Interviewer: The target is a DUF3874 domain-containing protein from Bacteroides sp. CAG:633.

Target sequence: MTPAEEVLGANFQFARPGEQGARVMSAAALYAALKQQNPSALTGYSCLAFSRLLAQLGRRVHTRYGNGYWVKEGRMQEGEGMDK

Starting nanobody, numbered sequentially along the chain: QVQLQESGGGLVQPGGSLRLSCAASGSISDLAGVGWYRQPPGKQREWVATIDSEGDTYYADSVKGRFAISRDNAKNTVYLQMNDLKPEDTAVYYCNAQGLDSQSWGQGTQVTVSS

Predicted structure:
Amino acid sequence: MTPAEEVLGANFQFARPGEQGARVMSAAALYAALKQQNPSALTGYSCLAFSRLLAQLGRRVHTRYGNGYWVKEGRMQEGEGMDK
Amino acid sequence: QVQLQESGGGLVQPGGSLRLSCAASGSISDLAGVGWYRQPPGKQREWVATIDSEGDTYYADSVKGRFAISRDNAKNTVYLQMNDLKPEDTAVYYCNAQGLDSQSWGQGTQVTVSS
Repeated sequence: MTPAEEVLGANFQFARPGEQGARVMSAAALYAALKQQNPSALTGYSCLAFSRLLAQLGRRVHTRYGNGYWVKEGRMQEGEGMDK
Repeated sequence: QVQLQESGGGLVQPGGSLRLSCAASGSISDLAGVGWYRQPPGKQREWVATIDSEGDTYYADSVKGRFAISRDNAKNTVYLQMNDLKPEDTAVYYCNAQGLDSQSWGQGTQVTVSS
């Protein structure tokens, strides 16, 4: 597991649409939030690389303003972000 | 930023029905989802139902089979049909719209289920 995957999973979980506490966040917003939480954890890891990681782990939601992911705050549980 | 206005709340006896409406100021087809939350007296706001951009519907376990969420994109309106209402459904019901990196809340509409 890469450092980027570790910091993502420590802070966010993928959520069902509308689930309690869920919101839709872009890859850029998630990346910024993670850098705010742990500035050194993503050193040398680009937002583009992070966006590709999210596309592998989560289910994209298309909007007029770009792609996002249904997420909520909290540690990612085993099996979340995998196809079900 | 989408503005939301709920309507349709009221007083109803147990076993009764109500239909809530959430009128949006902009296109709901551009949103990732629109849903309903409720805040019972003295409790935290809890999720009730969501309809996403693909038209799929999601429900909290406590309302499955009794509530139905739907939308009319032409009217920019989302509906919550509430059947077989129970006293524990008493709450202020809020409409919520989820966009990319943003969300909007309505002001709420009171639903009271009492004998």

The structures and binding effects described here may be plausible, but they are computed, not measured.

What happens when the binder takes the swaps Gly33Leu and Asp101Asn?

Designer: Gly33 in CDR1 grazes target Trp70, while Asp101 in CDR3 lies against target Met25 and hydrogen-bonds with Val24 and Ser26. The pair is predicted to be severely damaging, so the starting design remains the baseline, our best so far. No reliable bound arrangement emerges, and neither swap can be singled out.

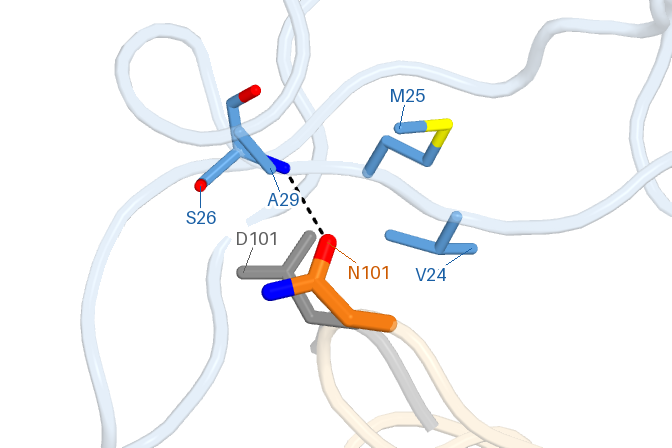
Asp101Asn, with the old side chain in gray, the new one in orange, and target Val24, Met25, Ser26 and Ala29 in blue. These views use one predicted model apiece and draw its polar contacts as dashes; the discussion ignores those that don't recur across predictions.

Interviewer: What about Leu100Phe in CDR3?

Designer: Leu100 rests against target Ser26, Tyr65 and Gly66. With phenylalanine, predicted binding is weaker. The ring keeps those neighbors and adds target Asn67, so the contacts do not explain the decline.

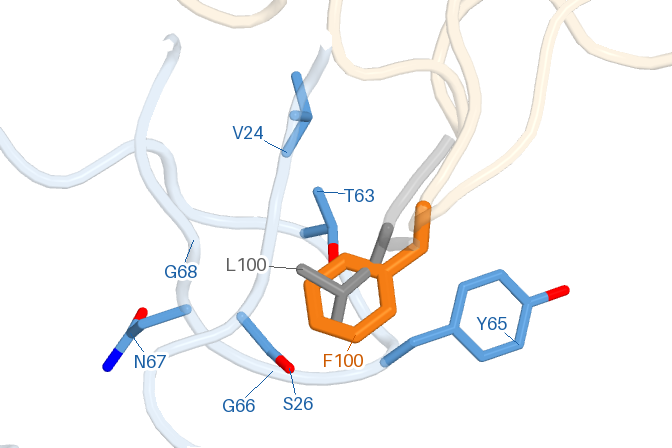
Leu100Phe among target Ser26, Tyr65, Gly66 and Asn67.

Interviewer: How does Thr50Ser fare in CDR2?

Designer: Thr50 sits against Pro17 and Gly18 in a target loop. The swap is predicted to be damaging. Serine only skims them, and the binder's framework Trp47 loses its backbone hydrogen bond to target Gln20. Threonine's methyl group probably helps seat this loop.

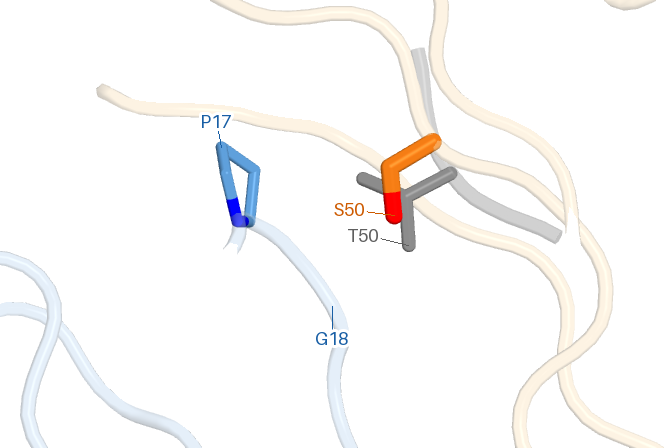
Thr50Ser beside target Pro17 and Gly18.

Interviewer: And Thr50Trp together with Glu54Ala?

Designer: Thr50 meets that same loop, and Glu54, also in CDR2, brushes target Arg59. This variant is expected to be a weaker binder. Trp50 keeps the loop contacts and reaches target Trp70, while Ala54 has no steady partner. Binder Trp47 loses its Gln20 bond and its contact with target Glu19. The bulky ring may unsettle the loop, though the swaps' effects cannot be separated.

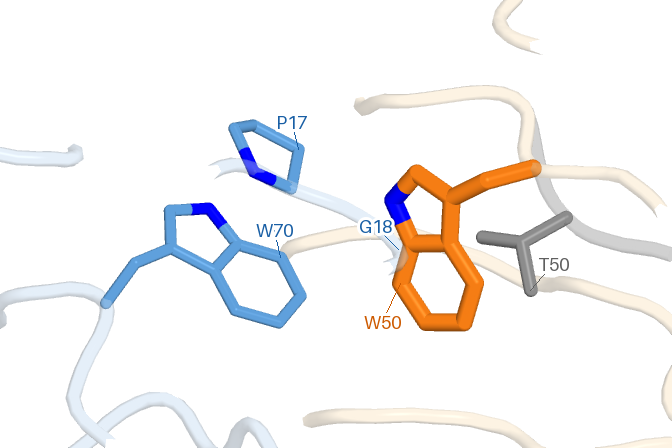
Thr50Trp with target Pro17, Gly18 and Trp70.

Interviewer: What does Leu100Met do?

Designer: It replaces the leucine touching target Ser26, Tyr65 and Gly66, and predicted binding is weaker. Methionine keeps Ser26 but trades the others for target Val24, Thr63, Asn67 and Gly68. A flexible chain may cost more to hold in place, but the contacts give no clear cause.

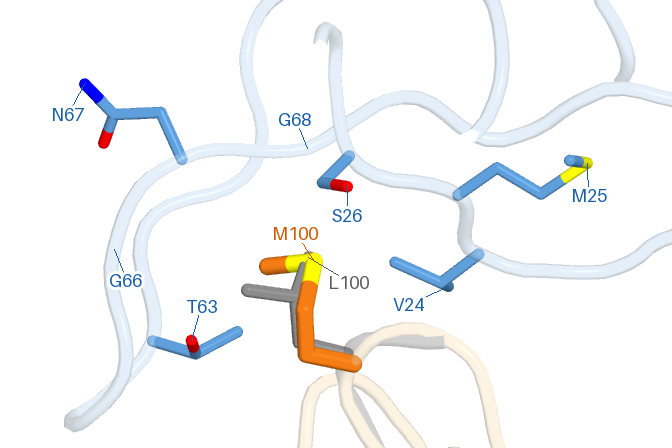
Leu100Met among target Val24, Ser26, Thr63, Asn67 and Gly68.

Interviewer: What comes of reversing a CDR2 charge with Asp52Lys?

Designer: Asp52 leans on target Pro17. The reversal is predicted to be damaging. Lysine still touches Pro17, but framework Arg45 and Trp47 lose hydrogen bonds to target Gln20 and Gly18, respectively, and Trp47 leaves target Glu19. The harm seems to be indirect, through a looser framework hold on the loop.

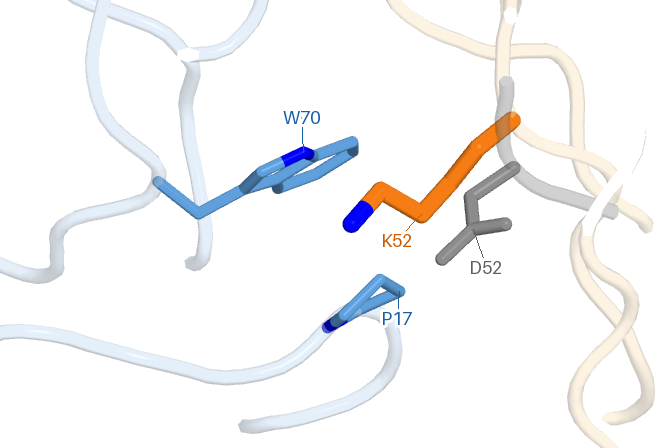
Asp52Lys near target Pro17 and Trp70.

Interviewer: How about Thr50Asp with Gln98Lys?

Designer: Thr50 contacts target Pro17 and Gly18. Gln98 in CDR3 hydrogen-bonds to the backbone of target Ala22 and lies against Arg23 and Trp70. Predicted binding is weaker for the pair. Asp50 bonds to the Gly18 backbone, but Lys98 retains only Trp70, and binder Trp47 loses its hydrogen bonds to the loop. Lysine may be unwelcome near the positive Arg23, although either swap could be responsible.

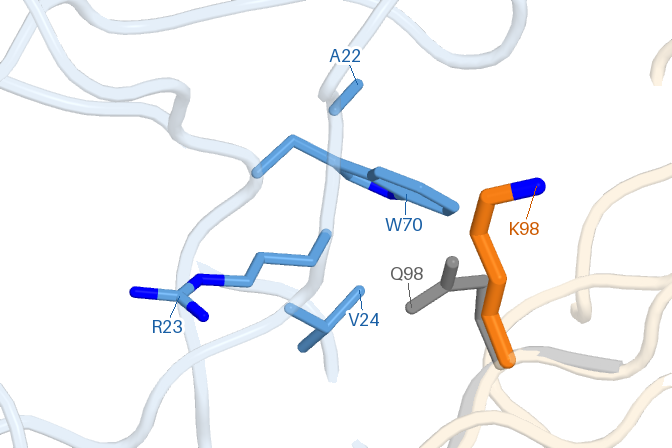
Gln98Lys with target Ala22, Arg23, Val24 and Trp70.

Interviewer: What happens with Tyr58Ile in CDR2?

Designer: Tyr58 lies against target Pro17. The isoleucine variant is expected to be a weaker binder. Its side chain meets target Arg16 instead. Aromatic faces pair well with proline rings, so losing that pairing is a likely cost.

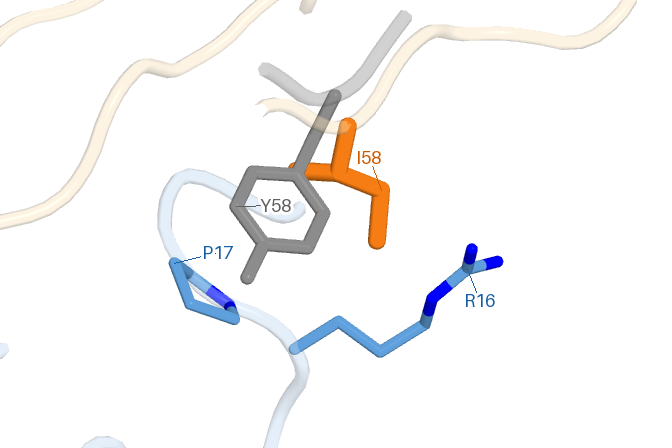
Tyr58Ile beside target Arg16 and Pro17.

Interviewer: And Ala32Leu combined with Leu100His?

Designer: Ala32 in CDR1 touches target Val24, and Leu100 touches target Ser26, Tyr65 and Gly66. The combination is predicted to be tolerated, with binding about level, so the baseline stays. Leu32 adds target Val61, while His100 shifts to target Thr63 and Arg64, bonding to the latter's backbone. In the framework, Tyr37 gains hydrogen bonds as Arg45 and Trp47 give some up. Gains and losses may cancel.

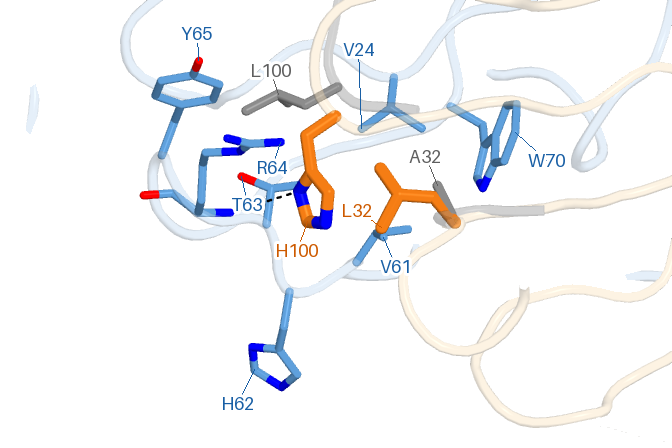
Ala32Leu and Leu100His near target Val24, Val61, Thr63 and Arg64, with the old binder laid onto the new pose.

Interviewer: What is the effect of Asp101Ser?

Designer: Asp101 pairs backbone to backbone with target Val24, touches Met25, and hydrogen-bonds to both the backbone and side chain of Ser26. Serine is predicted to be damaging. Only the Val24 pairing survives, which suggests that holding Ser26 takes the reach and hydrogen-bond acceptors of the carboxylate.

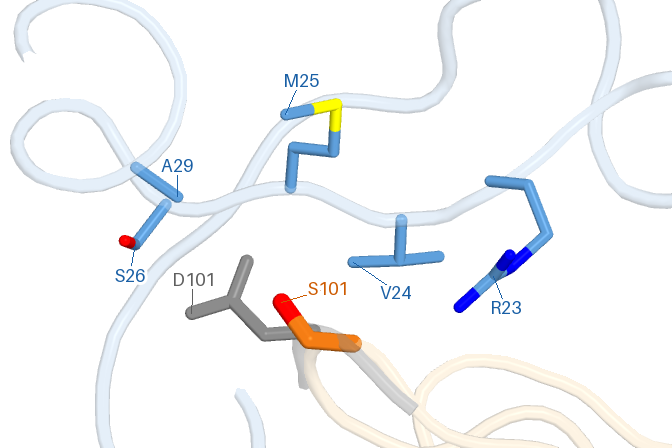
Asp101Ser alongside target Val24, Met25 and Ser26.

Interviewer: What if Leu100Met and Asp101Ser come together?

Designer: Both original residues contact target Ser26, with Asp101 also bonded to Val24. Predicted binding is weaker, as with each swap alone. Met100 meets target Val24, Gly66 and Asn67, while Ser101 merely brushes Val24. Neither holds Ser26, which may be why they fail to compensate for each other.

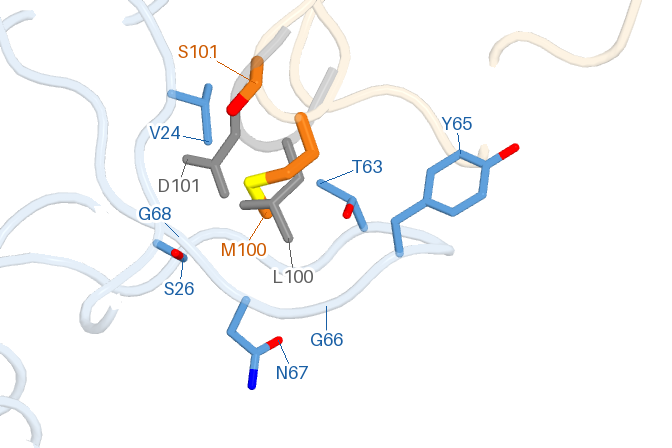
Leu100Met and Asp101Ser with target Val24, Ser26, Gly66 and Asn67.

Interviewer: How does Gly99Ile fare in CDR3?

Designer: Gly99 makes only glancing contact with target Val24. The swap is predicted to be advantageous, and this variant becomes the baseline. Isoleucine rests against target Tyr65, and hydrogen bonds appear from binder Ser27 to target Arg64 and from binder Gln98 to target Val24. Covering part of the tyrosine ring with a nonpolar side chain plausibly helps.

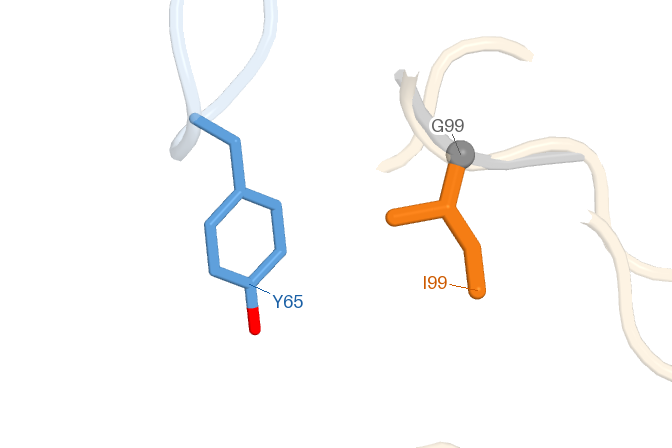
Gly99Ile beside target Tyr65.

Interviewer: What about Ala32Tyr with Ile99Phe?

Designer: Ala32 touches only target Val24, and Ile99 only target Tyr65. The variant is expected to be a stronger binder, so both swaps enter the baseline. Tyr32 spans target Val24, Val61, Thr63, Tyr65 and Trp70, and hydrogen-bonds to Thr63 and the Gly66 backbone. Phe99 stays on Tyr65, joined by binder Leu31. Tyrosine seems suited to this patch, offering a ring for the nonpolar surface and a hydroxyl for the polar groups, but the gain belongs to the pair.

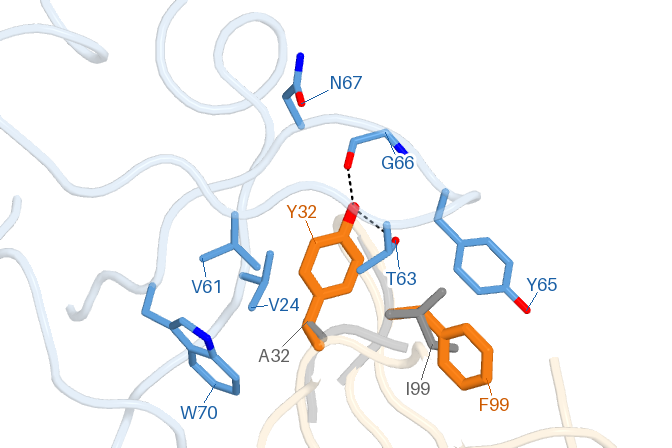
Ala32Tyr and Ile99Phe among target Val24, Val61, Thr63, Tyr65, Gly66 and Trp70.

Interviewer: What does Tyr58Trp do?

Designer: It replaces the ring lying on target Pro17. Predicted binding is essentially unchanged, and the baseline keeps tyrosine. Tryptophan retains Pro17 and adds target Arg16 and Lys84, while binder Glu54 forms a salt bridge with target Arg59. Given the isoleucine result, keeping an aromatic face on the proline seems to matter more than these additions.

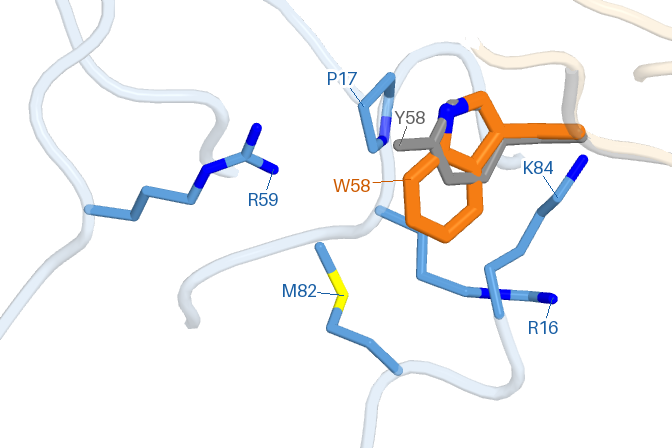
Tyr58Trp with target Arg16, Pro17, Arg59 and Lys84.

Interviewer: And Tyr32Ser together with Tyr58Glu?

Designer: Tyr32 covers the patch around target Val24 and Thr63, and Tyr58 covers target Pro17. Predicted binding is far weaker. The complex is too uncertain for contacts to be read. Removing both rings probably strips away much buried surface, though each swap's share is unknown.

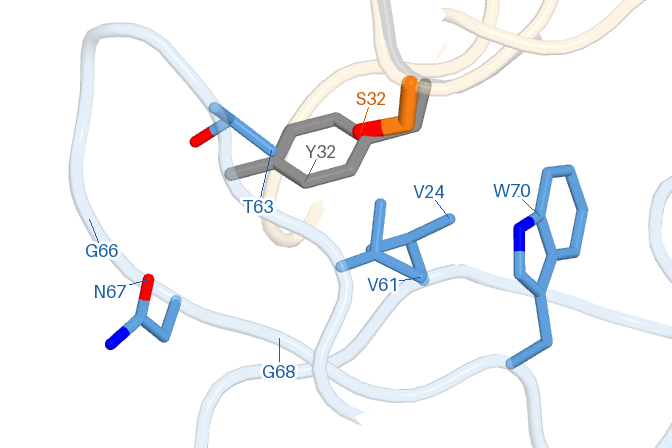
Tyr32Ser near target Val24, Val61, Thr63 and Trp70.

Interviewer: What comes of Ser53Pro in CDR2?

Designer: Ser53 lightly touches target Val61 and Thr63. Proline is predicted to be damaging. It settles against Val61, but binder Tyr32 loses contact with target Trp70. Proline's restricted backbone may reshape CDR2 and disturb the neighboring fit.

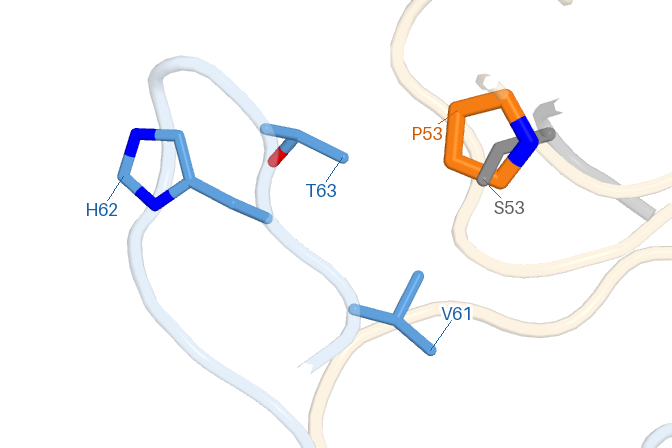
Ser53Pro beside target Val61, His62 and Thr63.

Interviewer: How about Tyr32Glu?

Designer: Tyr32 reaches across target Val24, Val61, Tyr65 and Trp70, with hydrogen bonds to Thr63 and Gly66. This variant is expected to be a much weaker binder. Glutamate touches only Val24 and Thr63, without those bonds, and binder Leu31 and Phe99 both leave Tyr65. This lone swap points to tyrosine's importance, probably because a charged group cannot replace a ring on a largely nonpolar surface.

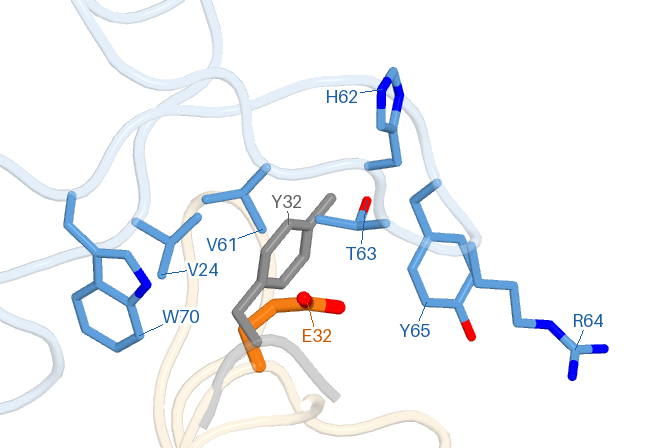
Tyr32Glu among target Val24, Val61, Thr63, Tyr65 and Trp70.

Interviewer: What happens with Tyr32Trp and Phe99Asp?

Designer: Tyr32 occupies that same patch and shares target Tyr65 with Phe99. The pair is predicted to be highly damaging, and no dependable placement of the binder results. Tryptophan is bulkier and lacks the hydroxyl, while aspartate puts a charge where a ring was. Either could be the cause.

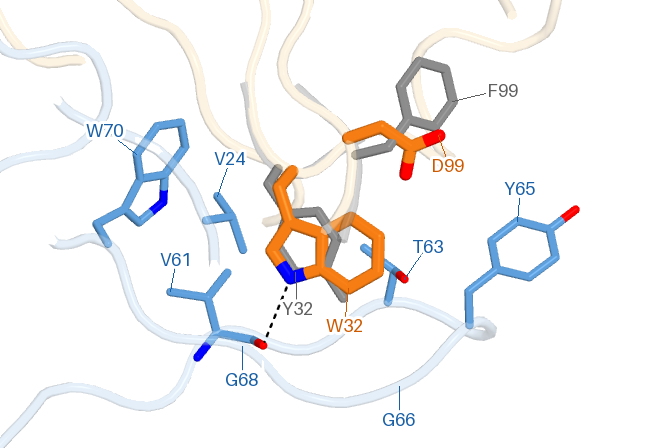
Tyr32Trp and Phe99Asp with target Val24, Val61, Thr63, Tyr65 and Trp70.

Interviewer: And Tyr58Trp combined with Gln98Tyr?

Designer: In the baseline, Tyr58 meets target Pro17, and Gln98 lies against target Arg23, Val24 and Trp70. Predicted binding is stronger, and both swaps are kept. Trp58 covers target Arg16 and Pro17. Tyr98 retains Arg23 and Trp70 and reaches target Gly18, hydrogen-bonding to its backbone. Binder Tyr37 gains bonds to the backbone of target Glu19 and Gly21, and the Glu54 salt bridge reappears, though binder Tyr32 leaves Trp70 and Leu100 leaves target Tyr65. Since Tyr58Trp alone changes little, Tyr98 probably makes the difference by bridging the target's loop and strands, but it may need Trp58 to do so.

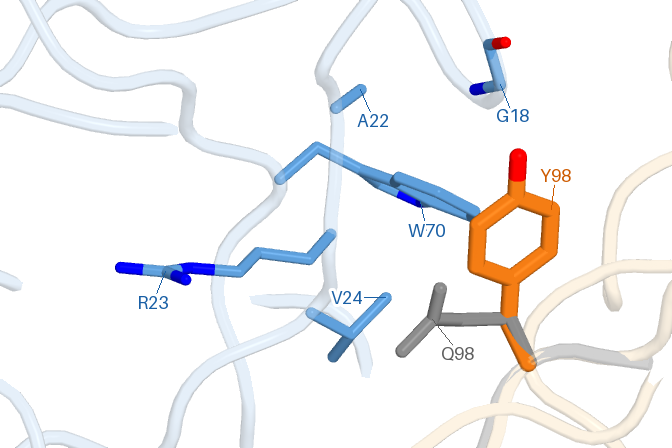
Gln98Tyr with target Gly18, Arg23, Val24 and Trp70.

Interviewer: Which design comes out best overall?

Designer: That one, which carries Ala32Tyr, Tyr58Trp, Gln98Tyr and Gly99Phe relative to the start. It is expected to be a much stronger binder than the starting nanobody, and its interface is modelled with confidence.

Final sequence: QVQLQESGGGLVQPGGSLRLSCAASGSISDLYGVGWYRQPPGKQREWVATIDSEGDTWYADSVKGRFAISRDNAKNTVYLQMNDLKPEDTAVYYCNAYFLDSQSWGQGTQVTVSS

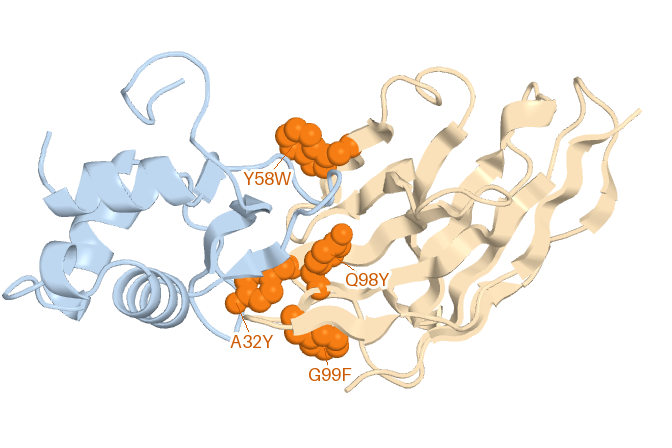
The whole final complex, with the target in pale blue, the binder in pale orange and the side chains that differ from the start as orange spheres.

Interviewer: So what does this target want from a binder?

Designer: The predictions favor aromatic side chains backed by hydrogen bonds, many of them to the target's backbone. The clearest case is tyrosine at binder position 32, covering target Val24, Val61 and Tyr65 while bonding to Thr63 and Gly66. They also favor tyrosine or tryptophan at 58 against target Pro17 and, alongside Trp58, tyrosine at 98 between target Gly18, Arg23 and Trp70. Position 99 seems to prefer a large nonpolar residue, although its contact with target Tyr65 is not clearly present in the final model.

Several original binder residues appear worth keeping: Asp101 for target Val24 and Ser26, Leu100 beside it, and Thr50 and Asp52 at target Pro17. Framework Tyr37, Arg45 and Trp47 hold the target loop from Gly18 to Gly21, while binder Asp30 and Glu54 pair with target Arg64 and Arg59, though no variant isolates their contributions.

The predictions disfavor glutamate at 32, serine at 50 or 101, lysine at 52, proline at 53, isoleucine at 58, and phenylalanine or methionine at 100. Touching more of the target is not enough in these models, which tend to favor swaps that add well-matched surface while preserving Asp101's bonds and the framework's hold on the loop.